Q: The target is large ribosomal subunit protein uL18 from Candidatus Berkelbacteria: MTALERRMRIKTKLRHTVVGDAKRPRLTVFRSLNQVYAQLIDDATGKTLVAANSLKSSGSLSLKAKAVGTEIAKLAKDAKISTAVFDRAGFAYSGAVKALCEAAREAGLKI

The starting nanobody is: EVQLVESGGGVVQPGGSLRLSCVASRIIISNYYMAWYRQTPGNQRDWLATILTSGDTDYADSVKGRFTVSRDNAKNTVYLQMNSLRPEDTALYYCRDLSGYYWGQGTLVTVSS

Here is the predicted structure of the unmutated complex.
């Protein structure tokens, strides 16, 4: 009881400090060991507006991240989304997360 | 506010199977990447599996071939089917929408002879 209950005492945080909407959605990222995911979220409706991932890509995590960043920016443009507020979702802004964000910027998404 | 309630944990013998459930409220799970994690004592939460909005899935190497993530959109529920369980799978299991910061209480799985 006590040892497991202590480990279970992971505090519920406020959902997040970064909030997006339909005009400036929240660009959130996730990195597994071998994959990266990106989503543009409208927090007002709770909907994902566009999303991209590396599941069917090959190469290094960095190359996957660049490809996902470029793709999410292209999808954003097609959905008439030009700006986003970045949410690194607890990951350091380095490595694949940085590569994704920089590629999205290079492809025209104002972050 | 959003709630994710995990259930289906219990005690099972090695080689056994369990199916975990994660019932969501205040969000429509088909609009989110949904994921399962687990946590053992003294360790960080480990990502196990994701089910994307498309229905495509991704797994950690440690569970690939043994665990299957699925969902039932009508019940707003995500499942984790766990087969060929090992003592190393003993953990507190959580579901989560991947875009959020919120963690539920989890459901305990114990694999022991």
């Amino acid at each position: 009881m006590t040892a497991l209950e202590r480990r279970m005492r992971i505090k519920t945080k406020l959902r997040h400090t970064v909030v997006g909407d339909a005009k400036r959605p929240r660009l959130t990222v996730f990195r597994s060991l071998n994959q990266v995911y990106a989503q543009l979220i409208d927090d007002a409706t709770g909907k994902t507006l566009v999303a991209a991932n590396s599941l069917k890509s090959s190469g290094s995590l960095s190359l996957k991240a660049k490809a996902v960043g470029t793709e999410i920016a292209k999808l954003a443009k097609d959905a008439k989304i030009s700006t986003a507020v970045f949410d690194r979702a607890g990951f350091a802004y380095s490595g694949a997360v940085k590569a994704l964000c920089e590629a999205a910027r290079e492809a025209g998404l104002k972050i | 506010e959003v709630q994710l309630v995990e259930s289906g944990g219990g005690v099972v013998q090695p080689g056994g199977s369990l199916r975990l459930s994660c019932v969501a409220s205040r969000i429509i799970i088909s609009n989110y990447y949904m994921a399962w994690y687990r946590q053992t004592p003294g360790n960080q939460r480990d990502w196990l599996a994701t089910i994307l909005t498309s229905g495509d899935t991704d797994y950690a190497d440690s569970v690939k071939g043994r665990f299957t993530v699925s969902r039932d959109n009508a019940k707003n529920t995500v499942y984790l089917q766990m087969n060929s369980l090992r003592p190393e799978d003993t953990a507190l299991y959580y579901c989560r929408d991947l875009s959020g910061y919120y963690w539920g209480q989890g459901t305990l799985v114990t694999v022991s002879s």

A: All structures and binding effects here are predictions from computer-modelled interfaces, not measurements.

Q: Numbering sequentially along each chain, the first variant changes the nanobody's tyrosine 33 to phenylalanine and aspartate 58 to tyrosine. Tyr33, in CDR1, rests against the target's Tyr37, Gln39 and Ala51. Asp58, in CDR2, hydrogen-bonds to that same Tyr37 and touches Leu55. What happens?

A: The pair is predicted to diminish binding sharply. No reliable complex emerges, so neither replacement can be singled out, and the starting design remains the baseline.

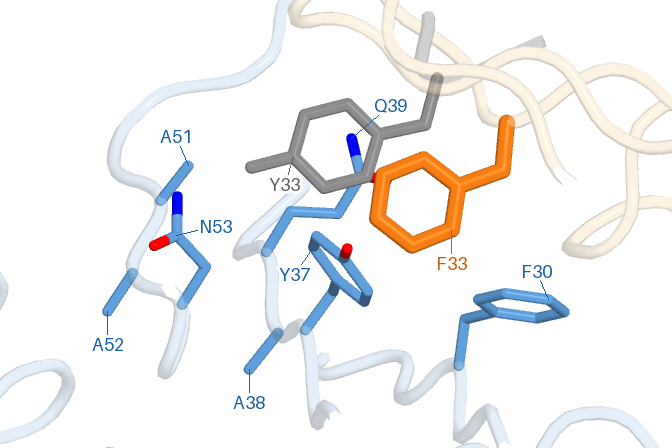
Tyrosine 33 to phenylalanine near the target's Tyr37, Gln39 and Ala51, with the old side chain gray, the new one orange and target residues blue. Dashes in these pictures mark polar contacts in a single prediction; the discussion ignores those that don't recur across predictions.

Q: What about aspartate 58 to isoleucine with leucine 98 to phenylalanine? Leu98, in CDR3, lies against the target's Phe30 and Tyr37.

A: The modelled interaction gets much weaker, and the placement is uncertain. Isoleucine cannot supply aspartate's hydrogen bond, and phenylalanine may crowd the target's rings; either could be responsible.

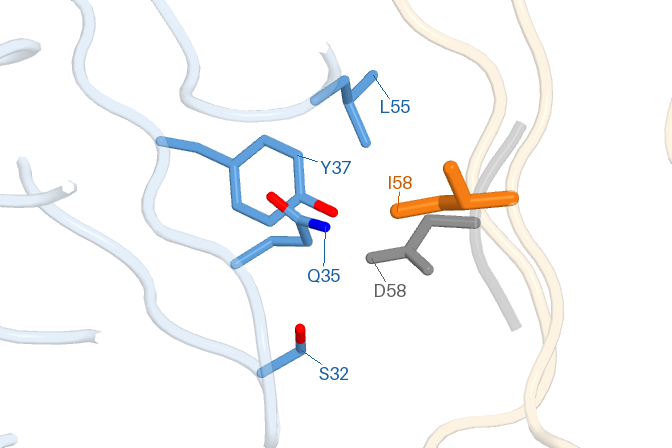
Aspartate 58 to isoleucine beside the target's Ser32, Tyr37 and Leu55.

Q: And leucine 98 to arginine with tyrosine 101 to aspartate? Tyr101, also in CDR3, touches the target's His16 and hydrogen-bonds to its Asp87.

A: Predicted binding falls steeply, with no dependable arrangement to inspect. Plausibly, arginine suits the aromatic patch poorly, or the new aspartate repels the target's Asp87.

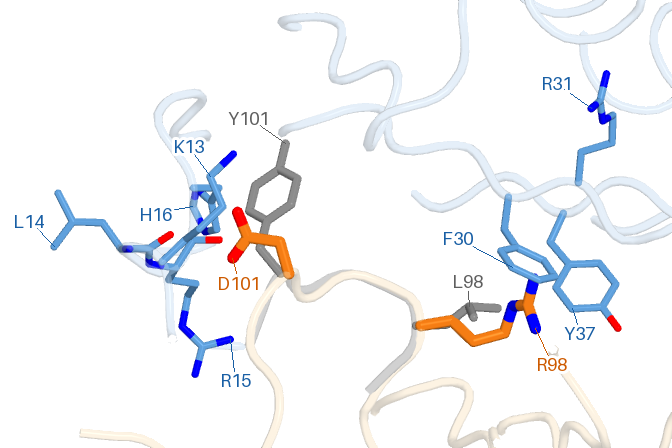
Leucine 98 to arginine and tyrosine 101 to aspartate, laid onto the earlier pose, with the target's His16, Phe30 and Tyr37.

Q: How about tyrosine 101 to histidine alone, at that same spot by the target's His16 and Asp87?

A: This is predicted to boost binding and becomes the baseline. The nanobody shifts, and His101 hydrogen-bonds to the target's Arg26. The nanobody's Tyr32 also reaches the target's Lys47, and its Ser99 bonds to Gln39. A smaller polar ring may sit more easily among these charged neighbours.

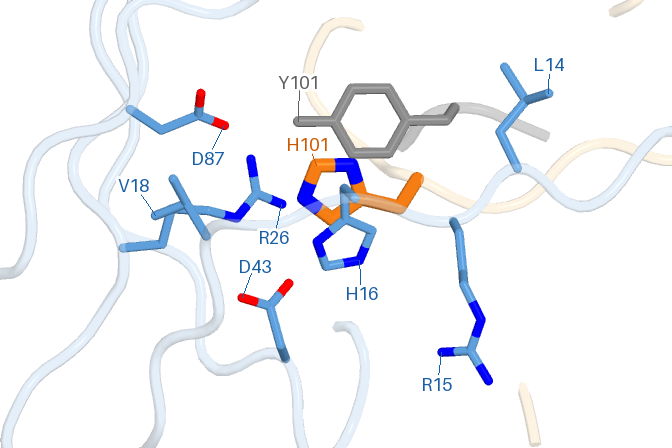
Tyrosine 101 to histidine near the target's His16, Arg26 and Asp87.

Q: Next come tyrosine 33 to phenylalanine and glycine 100 to aspartate. Tyr33 now also hydrogen-bonds to the target's Asn53, while Gly100, in CDR3, only grazes its Arg26.

A: The modelled interaction gets stronger, and both replacements carry forward. Phe33 loses the Asn53 bond but adds the target's Ala38, and Asp100 brushes its Arg15. The pose moves, trading the previous variant's new contacts for bonds from the nanobody's Asn31 to the target's Gly46 and Thr48. The hydroxyl looks dispensable, though the credit cannot be divided.

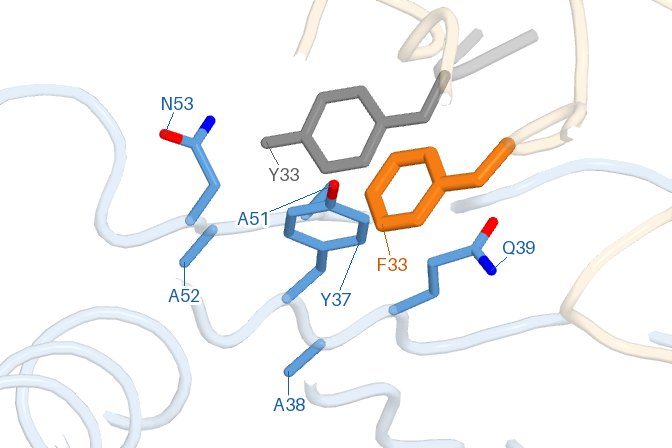
Tyrosine 33 to phenylalanine against the target's Tyr37, Ala38, Gln39 and Ala51.

Q: Phe33 covers the target's strand residues Tyr37, Ala38, Gln39 and Ala51. What does phenylalanine 33 to tryptophan do?

A: It is predicted to diminish binding, so Phe33 stays. Trp33 misses Ala38, and the nanobody shifts, losing Asn31's hydrogen bonds. In this setting, the larger ring seems to displace the rest of CDR1.

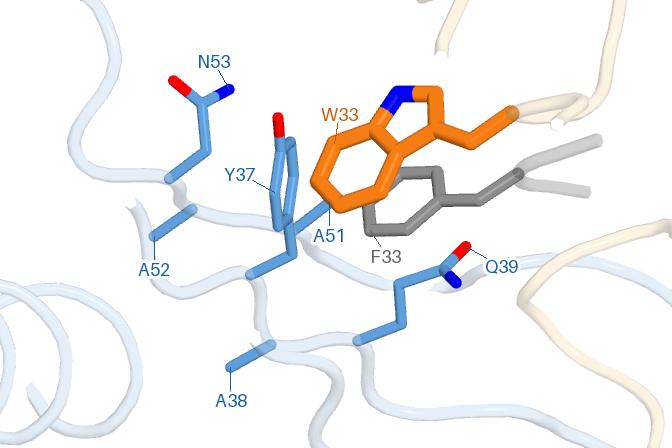
Phenylalanine 33 to tryptophan by the target's Tyr37, Gln39 and Ala51.

Q: And phenylalanine 33 to leucine, on that same surface?

A: The modelled interaction gets far weaker, and the nanobody finds no convincing position. Leucine is hydrophobic too, so the strands probably need the broad, flat face of a ring.

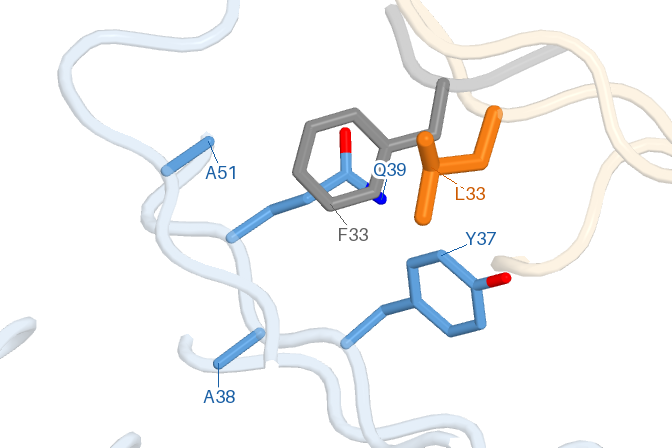
Phenylalanine 33 to leucine near the target's Tyr37, Ala38, Gln39 and Ala51.

Q: What of leucine 98 to tyrosine, where leucine meets the target's Phe30 and Tyr37?

A: A large drop in binding is predicted, without a trustworthy structure. Aromatic neighbours do not guarantee room for another ring, and this space may fit only a compact side chain.

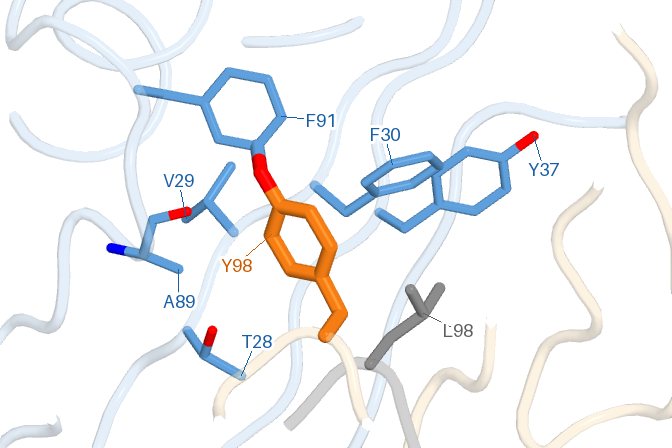
Leucine 98 to tyrosine beside the target's Phe30 and Tyr37.

Q: Ser99, in CDR3, hydrogen-bonds through its backbone to the target's Arg26. How does serine 99 to tyrosine fare?

A: It is predicted to diminish binding greatly, leaving the complex ill-defined. Tyrosine's bulk may keep the loop's backbone from approaching Arg26.

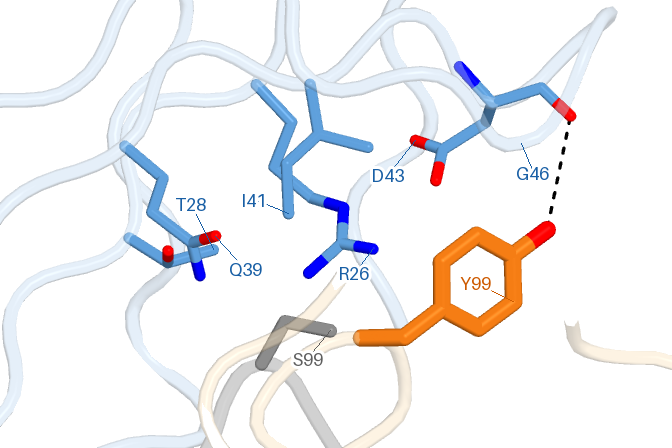
Serine 99 to tyrosine near the target's Arg26, Gln39 and Ile41.

Q: And serine 99 to proline, at that same backbone contact?

A: The modelled interaction gets weaker, so serine stays. Pro99 keeps the bond and touches the target's Ile41, and the nanobody's Asp100 forms a salt bridge with Arg26. Its Thr50, however, loses a hydrogen bond to the target's Tyr37. These mixed changes do not clearly explain the decline.

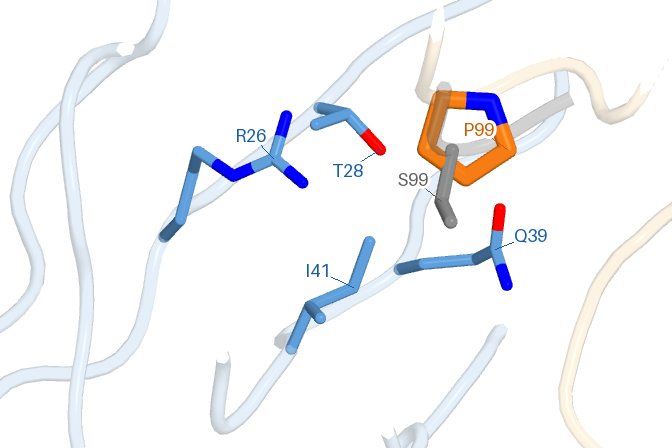
Serine 99 to proline near the target's Arg26 and Ile41.

Q: Consider asparagine 31 to histidine with threonine 50 to phenylalanine. Asn31, in CDR1, bonds to the target's Gly46 and Thr48 and touches Lys47. Thr50, in CDR2, bonds to the target's Tyr37.

A: Together they are predicted to diminish binding severely, and no credible pose results. Phenylalanine removes a hydroxyl and adds bulk beside Tyr37, a possible cause, but histidine may contribute.

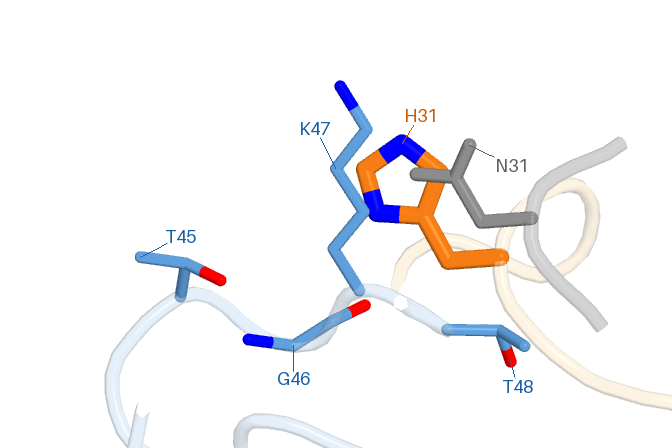
Asparagine 31 to histidine beside the target's Gly46, Lys47 and Thr48.

Q: What about aspartate 58 to glycine alone? Asp58 touches the target's Gln35 and Leu55 and hydrogen-bonds to its Tyr37.

A: The modelled interaction gets much weaker, with no settled geometry. Every variant lacking Asp58 has fared similarly, and this one isolates the loss, suggesting that the carboxylate's bond helps anchor CDR2.

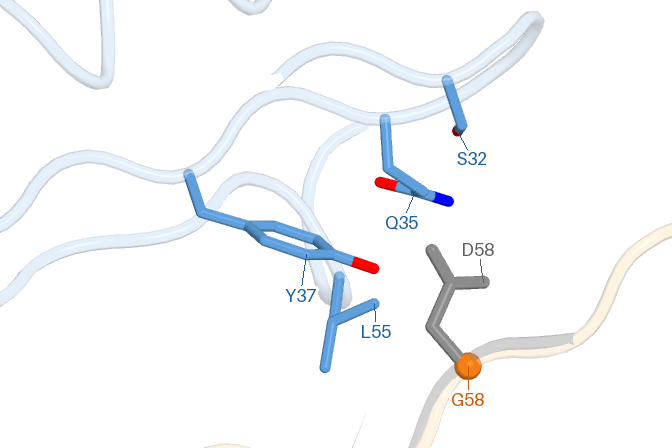
Aspartate 58 to glycine, laid onto the earlier pose, with the target's Gln35, Tyr37 and Leu55.

Q: Tyr32, in CDR1, leans on the target's Ile41 and Gly46 and bonds to the Gly46 backbone. What follows from tyrosine 32 to histidine?

A: A boost in binding is predicted, making this the baseline. His32 keeps the hydrogen bond but gives up the packing. The nanobody's Ser99 regains the target's Gln39, and its Asp100 pairs with Arg26, although near the like-charged Asp43. The smaller ring may let CDR3 settle better.

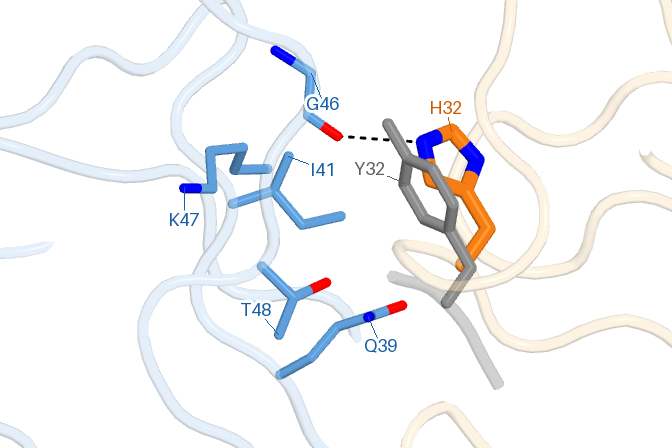
Tyrosine 32 to histidine near the target's Ile41 and Gly46.

Q: Now take phenylalanine 33 to tryptophan with serine 99 to asparagine. Phe33 still covers its strand patch, and Ser99 bonds to the target's Arg26 and Gln39.

A: The modelled interaction gets stronger, and both join the baseline. Trp33 keeps the whole patch, including Ala38, while Asn99 preserves serine's bonds and adds contact with the target's Ile41. The nanobody's Trp47 and Thr50 reach the target's Leu33 and Phe30, respectively, though Asn31 and Thr50 lose hydrogen bonds. Tryptophan was unfavourable earlier, so its value probably depends on His32, Asn99 or both.

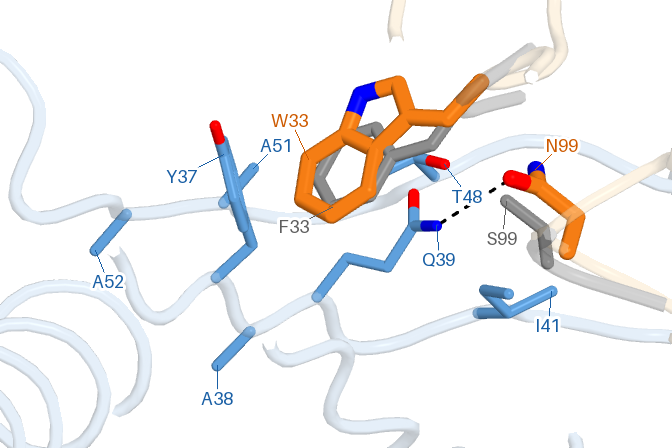
Phenylalanine 33 to tryptophan and serine 99 to asparagine, with the target's Tyr37, Ala38, Gln39 and Ile41.

Q: What about tryptophan 33 to phenylalanine, on that patch, with threonine 57 to arginine? Thr57, in CDR2, only skims the target's Leu55.

A: The combination is predicted to diminish binding and is set aside. Phe33 misses the target's Ala38, and Arg57 remains peripheral. The nanobody's Thr50 swaps the target's Phe30 for Tyr37. Tryptophan may now fit better, but arginine's effect is not separated.

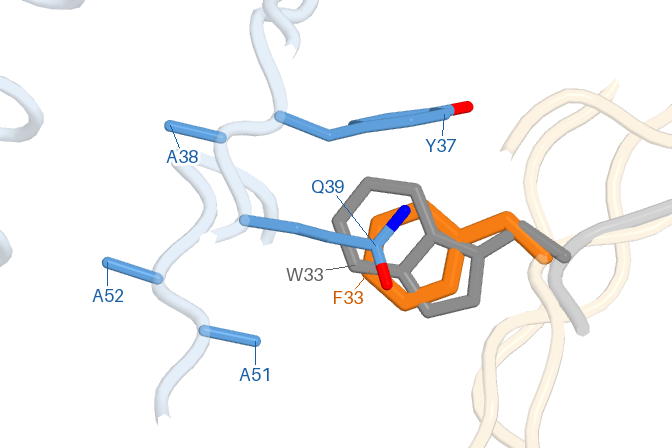
Tryptophan 33 to phenylalanine by the target's Tyr37, Ala38, Gln39 and Ala51.

Q: His101 now hydrogen-bonds to the target's Asp87 and rests against Ala89. What does histidine 101 to asparagine give?

A: A weaker modelled interaction, so histidine stays. The pose shifts, and Asn101 loses the bond, making only glancing contact with the target's Arg15 and Ala89. Asparagine is probably too short to do histidine's job.

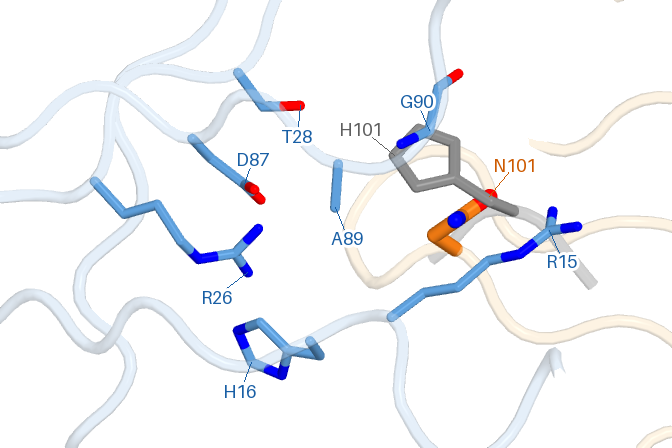
Histidine 101 to asparagine near the target's Arg15, Asp87 and Ala89.

Q: And leucine 98 to arginine by itself, with leucine now touching just the target's Phe30?

A: Predicted binding drops heavily. Arg98 still meets Phe30, but the nanobody moves, losing Asp100's salt bridge and Thr50's contact with Phe30. New hydrogen bonds from its Asn99 do not compensate. A long, charged side chain seems ill-suited to this hydrophobic spot.

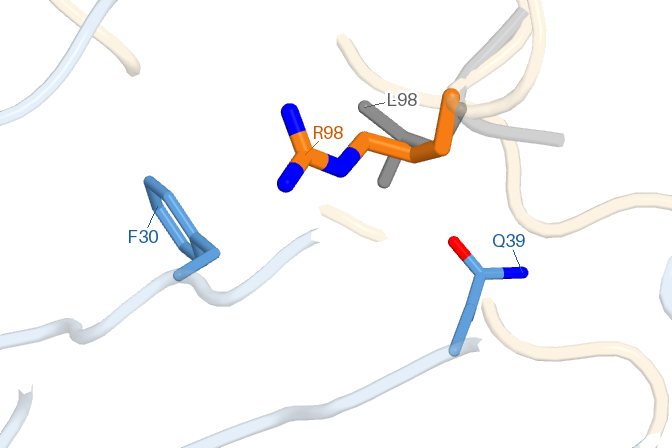
Leucine 98 to arginine, the old binder laid onto the new pose, with the target's Phe30 and Gln39.

Q: Asn99 bonds to the target's Arg26 and Gln39 and touches its Ile41. How about asparagine 99 to glutamate?

A: That is predicted to diminish binding greatly. Glu99 keeps the backbone bond and the Ile41 contact, but exchanges the Gln39 bond for one to the target's Thr48. The contacts hardly explain so large a loss; partly burying a charge may be costly.

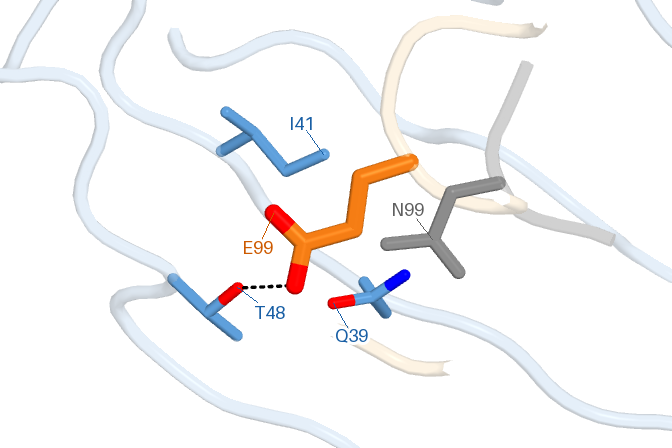
Asparagine 99 to glutamate among the target's Gln39, Ile41 and Thr48.

Q: What about asparagine 31 to histidine with tyrosine 102 to tryptophan? Asn31 now only brushes the target's Gly46 and Thr48, and Tyr102, in CDR3, lies against its Arg15.

A: The modelled interaction is essentially unchanged, and the baseline stands. His31 stays marginal, and Trp102 keeps the Arg15 contact, suggesting that either ring can serve there.

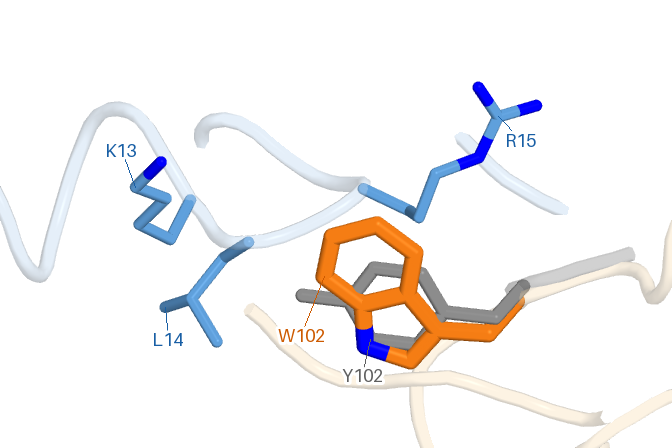
Tyrosine 102 to tryptophan beside the target's Arg15.

Q: Which design comes out best overall?

A: The one carrying His32, Trp33, Asn99, Asp100 and His101. Its interface is confidently modelled, and it is predicted to bind far better than the starting nanobody: EVQLVESGGGVVQPGGSLRLSCVASRIIISNHWMAWYRQTPGNQRDWLATILTSGDTDYADSVKGRFTVSRDNAKNTVYLQMNSLRPEDTALYYCRDLNDHYWGQGTLVTVSS

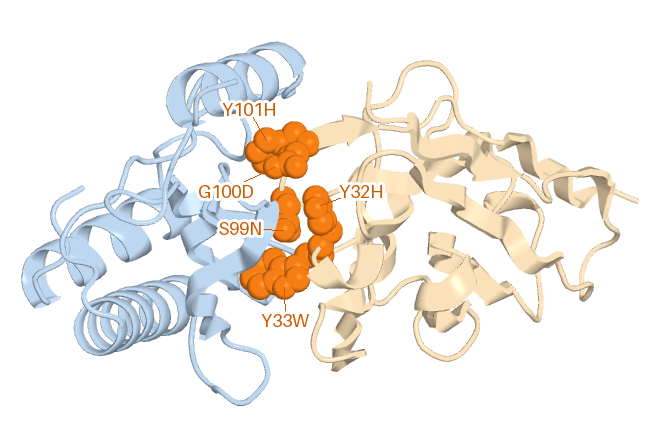
The final complex, target pale blue and nanobody pale orange, with side chains that differ from the start as orange spheres.

Q: What does this target want from a binder?

A: The predictions favor an aromatic ring at nanobody position 33, covering the target's Tyr37, Ala38, Gln39 and Ala51, with the best ring size depending on its neighbours. They favor leucine at 98 against the target's Phe30, and aspartate at 58 bonding to its Tyr37 and Ser32.

Around these anchors, they favor modest polar side chains: histidine at 32, histidine at 101 by the target's Asp87, and a small, neutral residue at 99 bonding to its Gln39 while the backbone meets Arg26. The nanobody's Asp100 pairs with Arg26 too, though its own benefit is never isolated. Positions 31 and 102 appear more tolerant.

The choices to avoid, by these predictions, are leucine at 33, removal of Asp58, a ring or arginine at 98, tyrosine, proline or glutamate at 99, and asparagine at 101.